Biochemist: What is the target, and where does the binder sit?

Structural biologist: It is an MmcQ/YjbR family DNA-binding protein from Pseudomonadota. The site is mostly helical, with hydrophobic side chains lying between an acidic patch and a basic one. Every structure and binding effect we discuss is predicted, not measured.

Biochemist: The target sequence is: MTGGGRYPPVMLTPDDVRRIALGQPEAYEADHHGMPSFRVGKKIFCTIHQDQPRAMLKLDPEDQRNLCEADPGVIEAVAGYWGANGSTFVWFEKVEAGRFADLMWMAWAQVAPKRLVALASTRIYKGG

The starting design, a 64-residue minibinder with three helices, is: MSEEELLVEAGKEAVEEYKKTGLLGYVGAGLAVIRKALRLNPENKELRETYERLMEIFKEAARQ

Modelled complex:
Amino acid sequence: MTGGGRYPPVMLTPDDVRRIALGQPEAYEADHHGMPSFRVGKKIFCTIHQDQPRAMLKLDPEDQRNLCEADPGVIEAVAGYWGANGSTFVWFEKVEAGRFADLMWMAWAQVAPKRLVALASTRIYKGG
Amino acid sequence: MSEEELLVEAGKEAVEEYKKTGLLGYVGAGLAVIRKALRLNPENKELRETYERLMEIFKEAARQ
């Protein structure tokens, strides 16, 4: 698996991102200021930008920092970065599907109710 | 079992699944679970140790 700045052989599309987001436990889609958003328990864990091949994933700030450091140019904090916020752009055309599904699961787990996360974590992880 | 014990066990399972699969998401989900438990009981030594282990693994896995 190649790191940042390179494209995988099969690139993810916005429809792929939507499918992966909706594959998360109790996830649902709703509009967010004209952008698709994906939520659990009323909290957003992902939005899709329609004009650029990037998604916003809501990540723990510590995880965001480590990921941005490891994969610069592919994973980056939203402009005006707020560490406590955790809003993170992922350029999904540059990420293999399995790794992107992992990031989506992390975003979901960050915002989901702890009871739901605990129950889902005792089951086999399911990507996208 | 108590909520804390359940969450610690889920974190341990996350480490084992990562060892089997290599998938970063197992470690990330484990971290999310342990963080939620630590907010309720920040003094729990077993939870803090599990968190540190998962974080070390996460940093290494993120660089793949």
């Amino acid at each position: 698996m190649t790191g940042g700045g390179r494209y995988p052989p099969v690139m993810l599309t916005p429809d792929d991102v939507r499918r992966i987001a909706l594959g998360q436990p109790e996830a649902y889609e709703a509009d967010h200021h004209g952008m698709p958003s994906f939520r659990v328990g009323k909290k957003i864990f992902c939005t899709i930008h329609q004009d650029q091949p990037r998604a916003m994933l809501k990540l723990d700030p510590e995880d965001q920092r480590n990921l941005c450091e490891a994969d610069p140019g592919v994973i980056e904090a939203v402009a005006g970065y707020w560490g406590a916020n955790g809003s993170t752009f992922v350029w999904f055309e540059k990420v293999e599907a399995g790794r992107f599904a992992d990031l989506m699961w992390m975003a979901w787990a960050q915002v989901a109710p702890k009871r739901l996360v605990a129950l889902a974590s005792t089951r086999i992880y399911k990507g996208g | 079992m108590s909520e804390e014990e359940l969450l610690v066990e889920a974190g341990k399972e996350a480490v084992e699944e990562y060892k089997k699969t290599g998938l970063l998401g197992y470690v990330g989900a484990g971290l999310a679970v342990i963080r939620k438990a630590l907010r309720l009981n920040p003094e729990n030594k077993e939870l803090r140790e599990t968190y540190e282990r998962l974080m070390e693994i996460f940093k290494e896995a993120a660089r793949q």

What does mutating the binder's arginine 63 to leucine do?

Structural biologist: Predicted binding is reduced. Arg63, near the binder's C terminus, only grazes target Ala70, yet the mutant cannot be placed reliably. So faint a contact doesn't explain the loss.

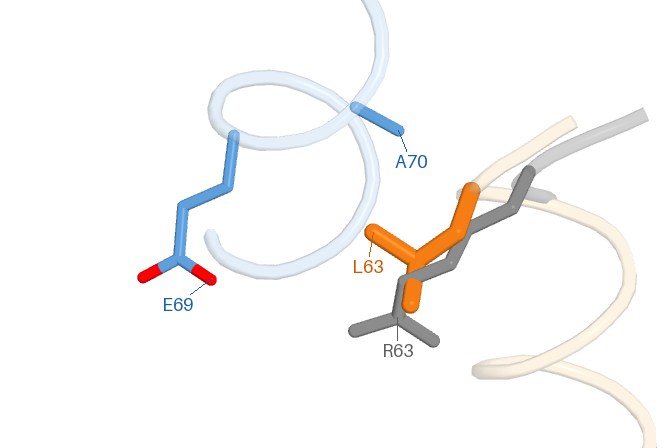
Arginine 63 to leucine near target Glu69 and Ala70, with the old side chain gray, the new one orange and target residues blue. Here and below, any dashes link polar atoms that lie close in one sampled model; only those that persist from model to model count as bonds in the text.

Biochemist: And alanine 32 to tryptophan?

Structural biologist: That is expected to hurt. Ala32, on the binder's second helix, rests against target Ala109. The mutant has no dependable binding position, so I can only infer that the large indole ring lacks room.

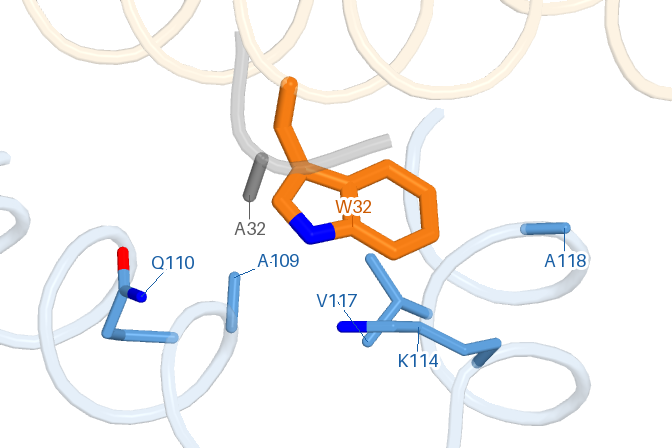
Alanine 32 to tryptophan, with target Ala109, Lys114 and Val117.

Biochemist: What about glycine 25 to valine?

Structural biologist: It ranks lower. Gly25, early in the second helix, makes a backbone hydrogen bond to target Asp102. A branched side chain may obstruct that close approach, though the mutant's placement is uncertain.

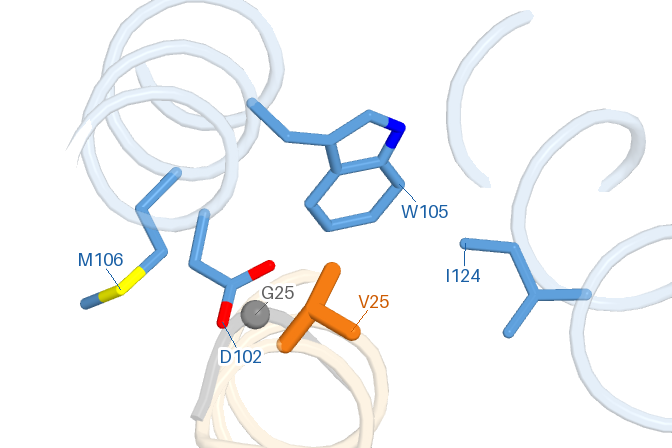
Glycine 25 to valine, with target Asp102, Trp105 and Met106.

Biochemist: Tyrosine 26 to methionine, together with phenylalanine 58 to lysine?

Structural biologist: The modelled interface deteriorates. Binder Tyr26 originally touches target Ile124, while Phe58, on the third helix, nestles among target Asp63, Asn66, Leu67 and Met106. Burying a charge there could be costly, but the mutant has no convincing pose and neither mutation appears alone.

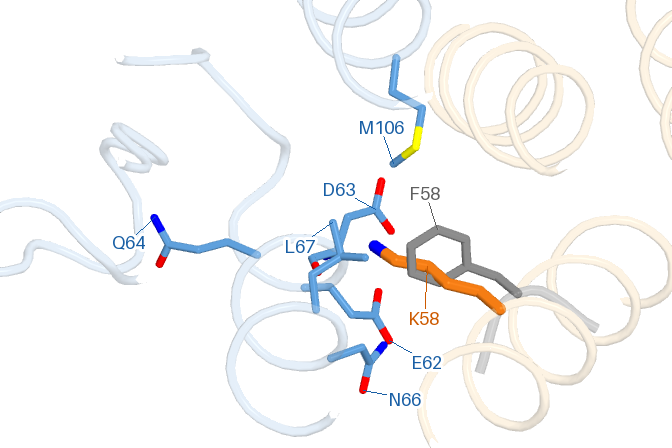
Phenylalanine 58 to lysine, laid onto the earlier design's pose, with target Asp63, Asn66, Leu67 and Met106.

Biochemist: How does alanine 62 to isoleucine fare?

Structural biologist: Predicted binding is greatly improved, and this becomes the working design. Ala62, on the third helix, offers a backbone hydrogen bond to target Arg99. Ile62 instead lies against target Asn66, Leu67 and Ala70, probably covering nonpolar surface that alanine cannot reach. Elsewhere, binder Leu24 gains contact with target Arg99, binder Lys36 hydrogen-bonds to the backbone of target Ala109, and binder Phe58 loses touch with target Asn66.

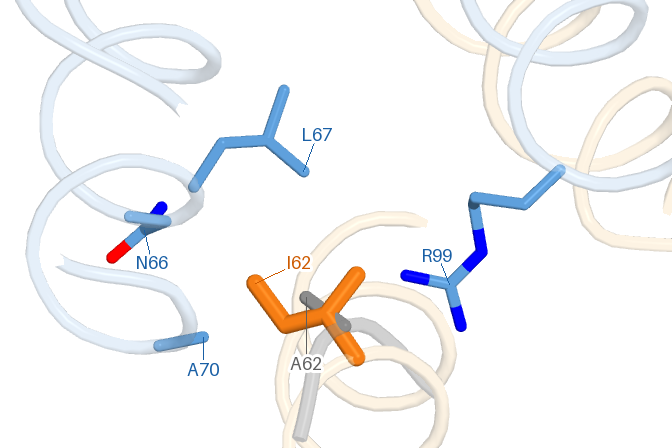
Alanine 62 to isoleucine, with target Asn66, Leu67, Ala70 and Arg99.

Biochemist: And arginine 35 to tyrosine?

Structural biologist: This mutant ranks lower. From the second helix, Arg35 forms salt bridges with the target's Asp60, Glu62 and Asp63. With tyrosine, the binder sits differently and the ring meets target Arg99. The acidic patch seems to need a positive partner.

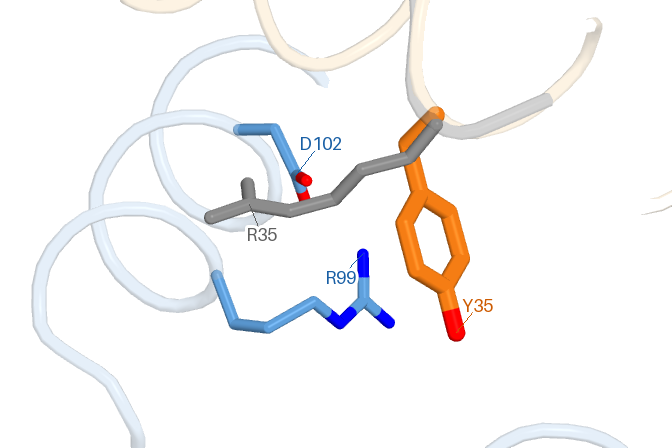
Arginine 35 to tyrosine, the old binder laid onto the new pose, with target Arg99 and Asp102.

Biochemist: What about glutamate 3 to aspartate?

Structural biologist: It is expected to help, and joins the working design. On the first helix, either acid lies against target Lys114 and forms a salt bridge with it. Meanwhile, binder Tyr26 loses its packing and hydrogen bond with target Tyr125. These contacts leave the gain unexplained.

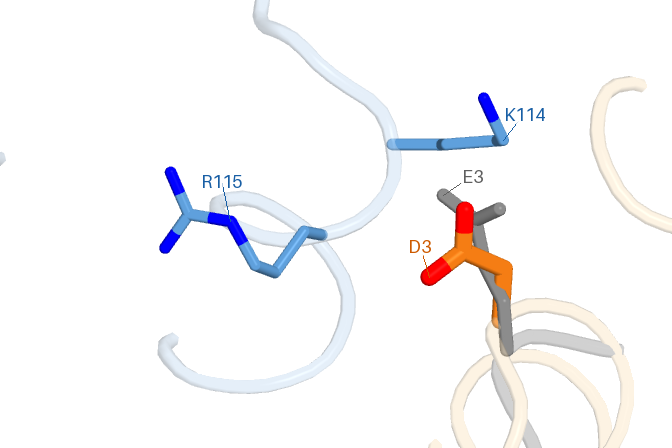
Glutamate 3 to aspartate, with target Lys114 and Arg115.

Biochemist: Threonine 50 to isoleucine?

Structural biologist: Predicted binding is unchanged, so threonine stays. Neither side chain at this third-helix position consistently reaches the target.

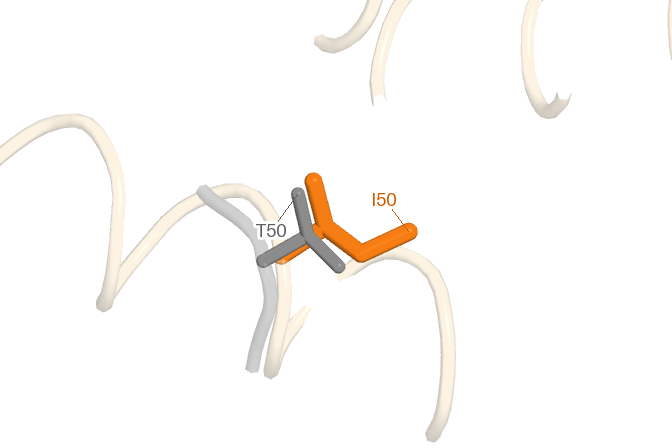
Threonine 50 to isoleucine, with no target residue close enough to show.

Biochemist: And arginine 53 to lysine?

Structural biologist: It ranks about level and isn't kept. The charge is preserved on the third helix, and neither residue steadily engages the target. Binder Glu17 picks up a contact with target Tyr125, to no evident benefit.

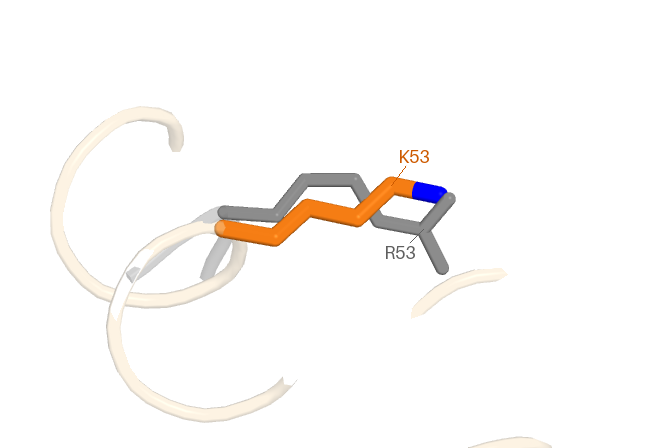
Arginine 53 to lysine, with no target residue near enough to draw.

Biochemist: What of serine 2 to threonine with alanine 32 to serine?

Structural biologist: Together they are expected to hurt. Binder position 2 has no lasting target contact either way. Ser32 still rests on target Ala109 and adds a hydrogen bond to its backbone, while binder Lys36 loses contact with target Val117. An extra hydrogen bond doesn't guarantee a gain, and I can't assign the loss to either mutation.

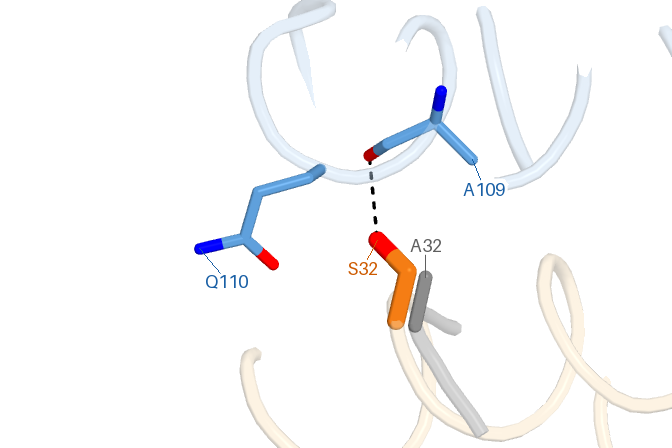
Alanine 32 to serine, with target Ala109 and Gln110.

Biochemist: Valine 33 to isoleucine?

Structural biologist: The modelled interface is about as good as before, and valine stays. Both second-helix side chains meet target Val117, so the extra carbon appears to add little, even with binder Tyr26 regaining contact with target Tyr125.

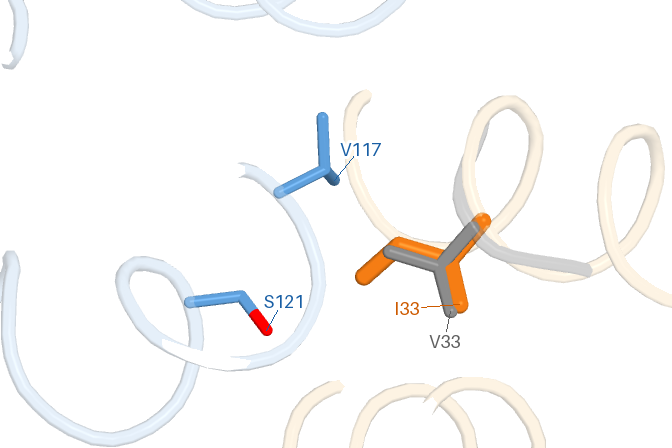
Valine 33 to isoleucine, with target Val117 and Ser121.

Biochemist: How about alanine 29 to methionine?

Structural biologist: That leaves predicted binding essentially unchanged, and it isn't carried forward. Ala29, on the second helix, touches target Trp105; methionine also reaches target Trp108 and Ala109. However, binder Val33 loses target Val117, so the changes may cancel.

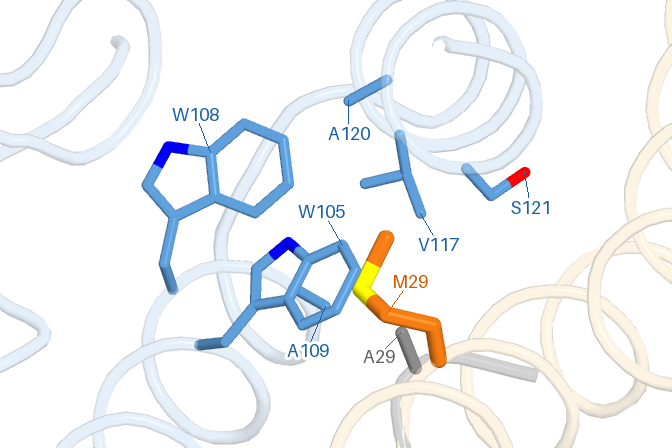
Alanine 29 to methionine, with target Trp105, Trp108, Ala109 and Val117.

Biochemist: Glycine 28 to leucine, plus alanine 32 to phenylalanine?

Structural biologist: The modelled interface deteriorates sharply. Binder Gly28 only brushes target Met106, whereas leucine presses against it and target Asp102 and Trp105. Binder Phe32 extends beyond target Ala109 to Trp105 and Val117. The binder shifts, and its Asp3 and Leu7 both lose target Lys114. Added bulk on the second helix probably prevents close seating, though the two effects can't be separated.

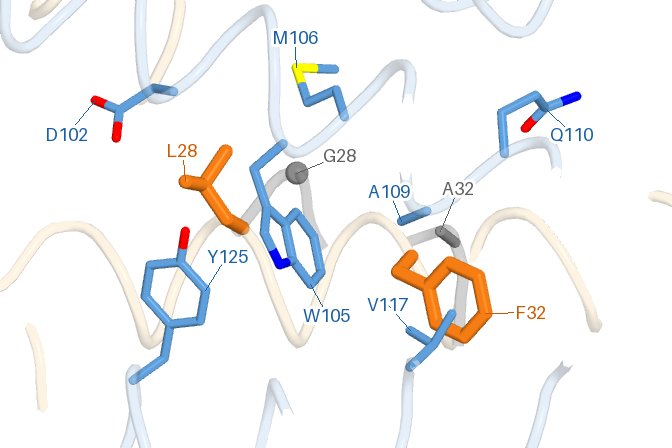
Glycine 28 to leucine and alanine 32 to phenylalanine, with target Asp102, Trp105, Met106, Ala109 and Val117.

Biochemist: And glutamate 13 to glutamine?

Structural biologist: It ranks much the same, so glutamate stays. Glu13, on the first helix, leans on target Thr122, which glutamine only skims. That contact seems to contribute little.

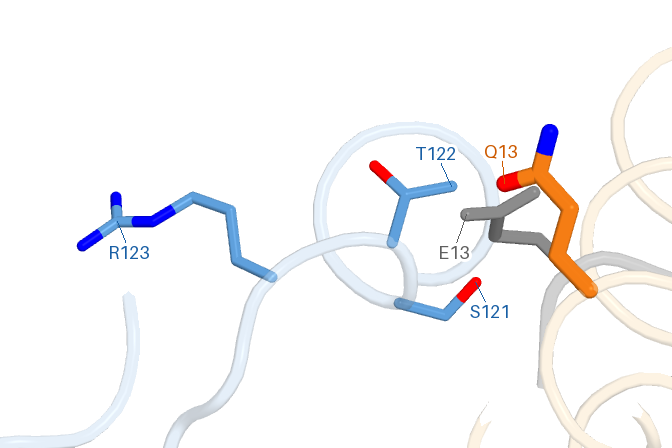
Glutamate 13 to glutamine, with target Ser121, Thr122 and Arg123.

Biochemist: What about glutamate 13 to lysine?

Structural biologist: Predicted binding is again unchanged, as is the working design. Lysine keeps the contact with target Thr122. Negative, neutral and positive residues fare alike, suggesting that charge hardly matters here.

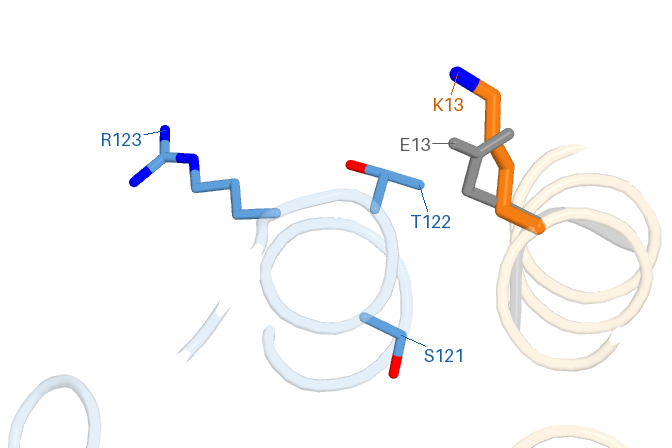
Glutamate 13 to lysine, with target Ser121, Thr122 and Arg123.

Biochemist: Lysine 20 to serine, with arginine 39 to glutamine?

Structural biologist: The pair reduces predicted binding. Neither residue at binder position 20, on the first helix, holds a target contact. On the second helix, Arg39 grazes target Gln110, while glutamine grazes target Lys114. Binder Asp3 loses its packing and salt bridge with that lysine, which may contribute, but neither mutation can be singled out.

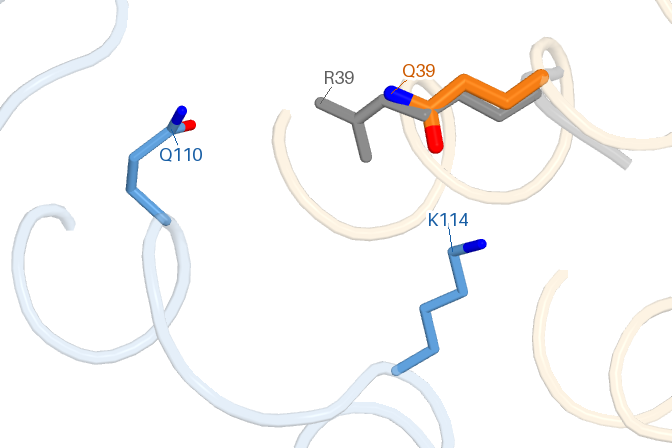
Arginine 39 to glutamine, with target Gln110 and Lys114.

Biochemist: How does tyrosine 51 to asparagine fare?

Structural biologist: It ranks far lower. Tyr51 reaches from the third helix to hydrogen-bond with target Glu62, whereas asparagine makes no sustained target contact. Its amide can donate hydrogen bonds, but the side chain is presumably too short to span the gap.

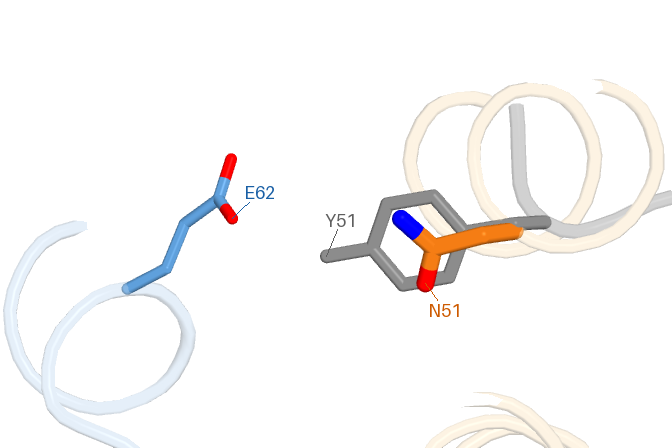
Tyrosine 51 to asparagine, with target Glu62.

Biochemist: And alanine 32 to serine with leucine 47 to alanine?

Structural biologist: The modelled interface improves, and both enter the working design. Binder Ser32 keeps alanine's contact with target Ala109, and hydrogen-bonds to that residue's backbone and to target Lys114. Position 47, on the third helix, has no regular target contact before or after. The binder's Val33 gains target Ala118, while its Asp3 loses target Lys114 and its Ala29 loses target Trp105. Serine's small hydroxyl may suit this tight spot, but it ranks lower when paired with Thr2, so the credit belongs to the combination.

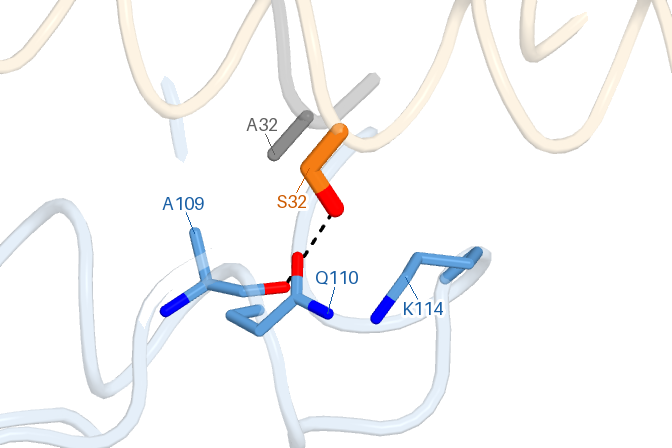
Alanine 32 to serine, with target Ala109, Gln110 and Lys114.

Biochemist: Which design ranks highest overall?

Structural biologist: That one, far above the start. It carries glutamate 3 to aspartate, alanine 32 to serine, leucine 47 to alanine and alanine 62 to isoleucine. Its interface is confidently predicted, with binder Asp3 now forming a salt bridge to target Arg115.

Its sequence is: MSDEELLVEAGKEAVEEYKKTGLLGYVGAGLSVIRKALRLNPENKEARETYERLMEIFKEAIRQ

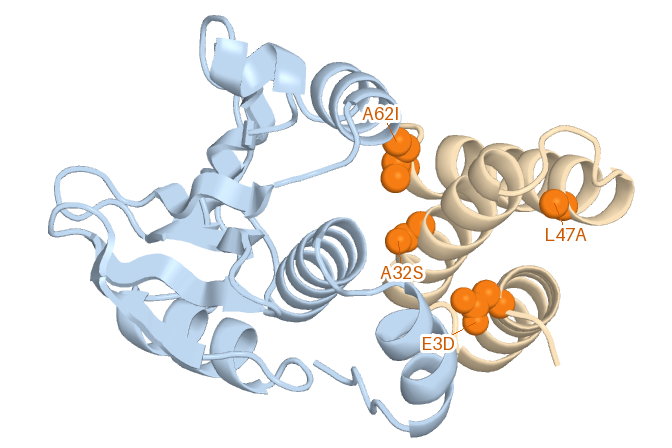
The whole final complex, target pale blue and binder pale orange, with side chains that differ from the start as orange spheres.

Biochemist: So what does this target want from a binder?

Structural biologist: At the target's acidic patch, the predictions favor a positive residue at binder position 35 and a long hydrogen-bond donor at 51, as Arg35 and Tyr51 provide. Around target Leu67 they favor hydrophobic packing from binder Ile62 and probably Phe58. At binder position 3, facing target Lys114 and Arg115, aspartate ranks above glutamate.

Along the binder's second helix, they favor small residues where the chains come close: glycine at 25, alanine or serine at 32, and perhaps glycine at 28. Binder positions 13, 29, 33, 50 and 53 tolerate the substitutions tried, without gain. The changes to avoid, by these predictions, are crowding that close approach, removing the charge at 35 and shortening the side chain at 51.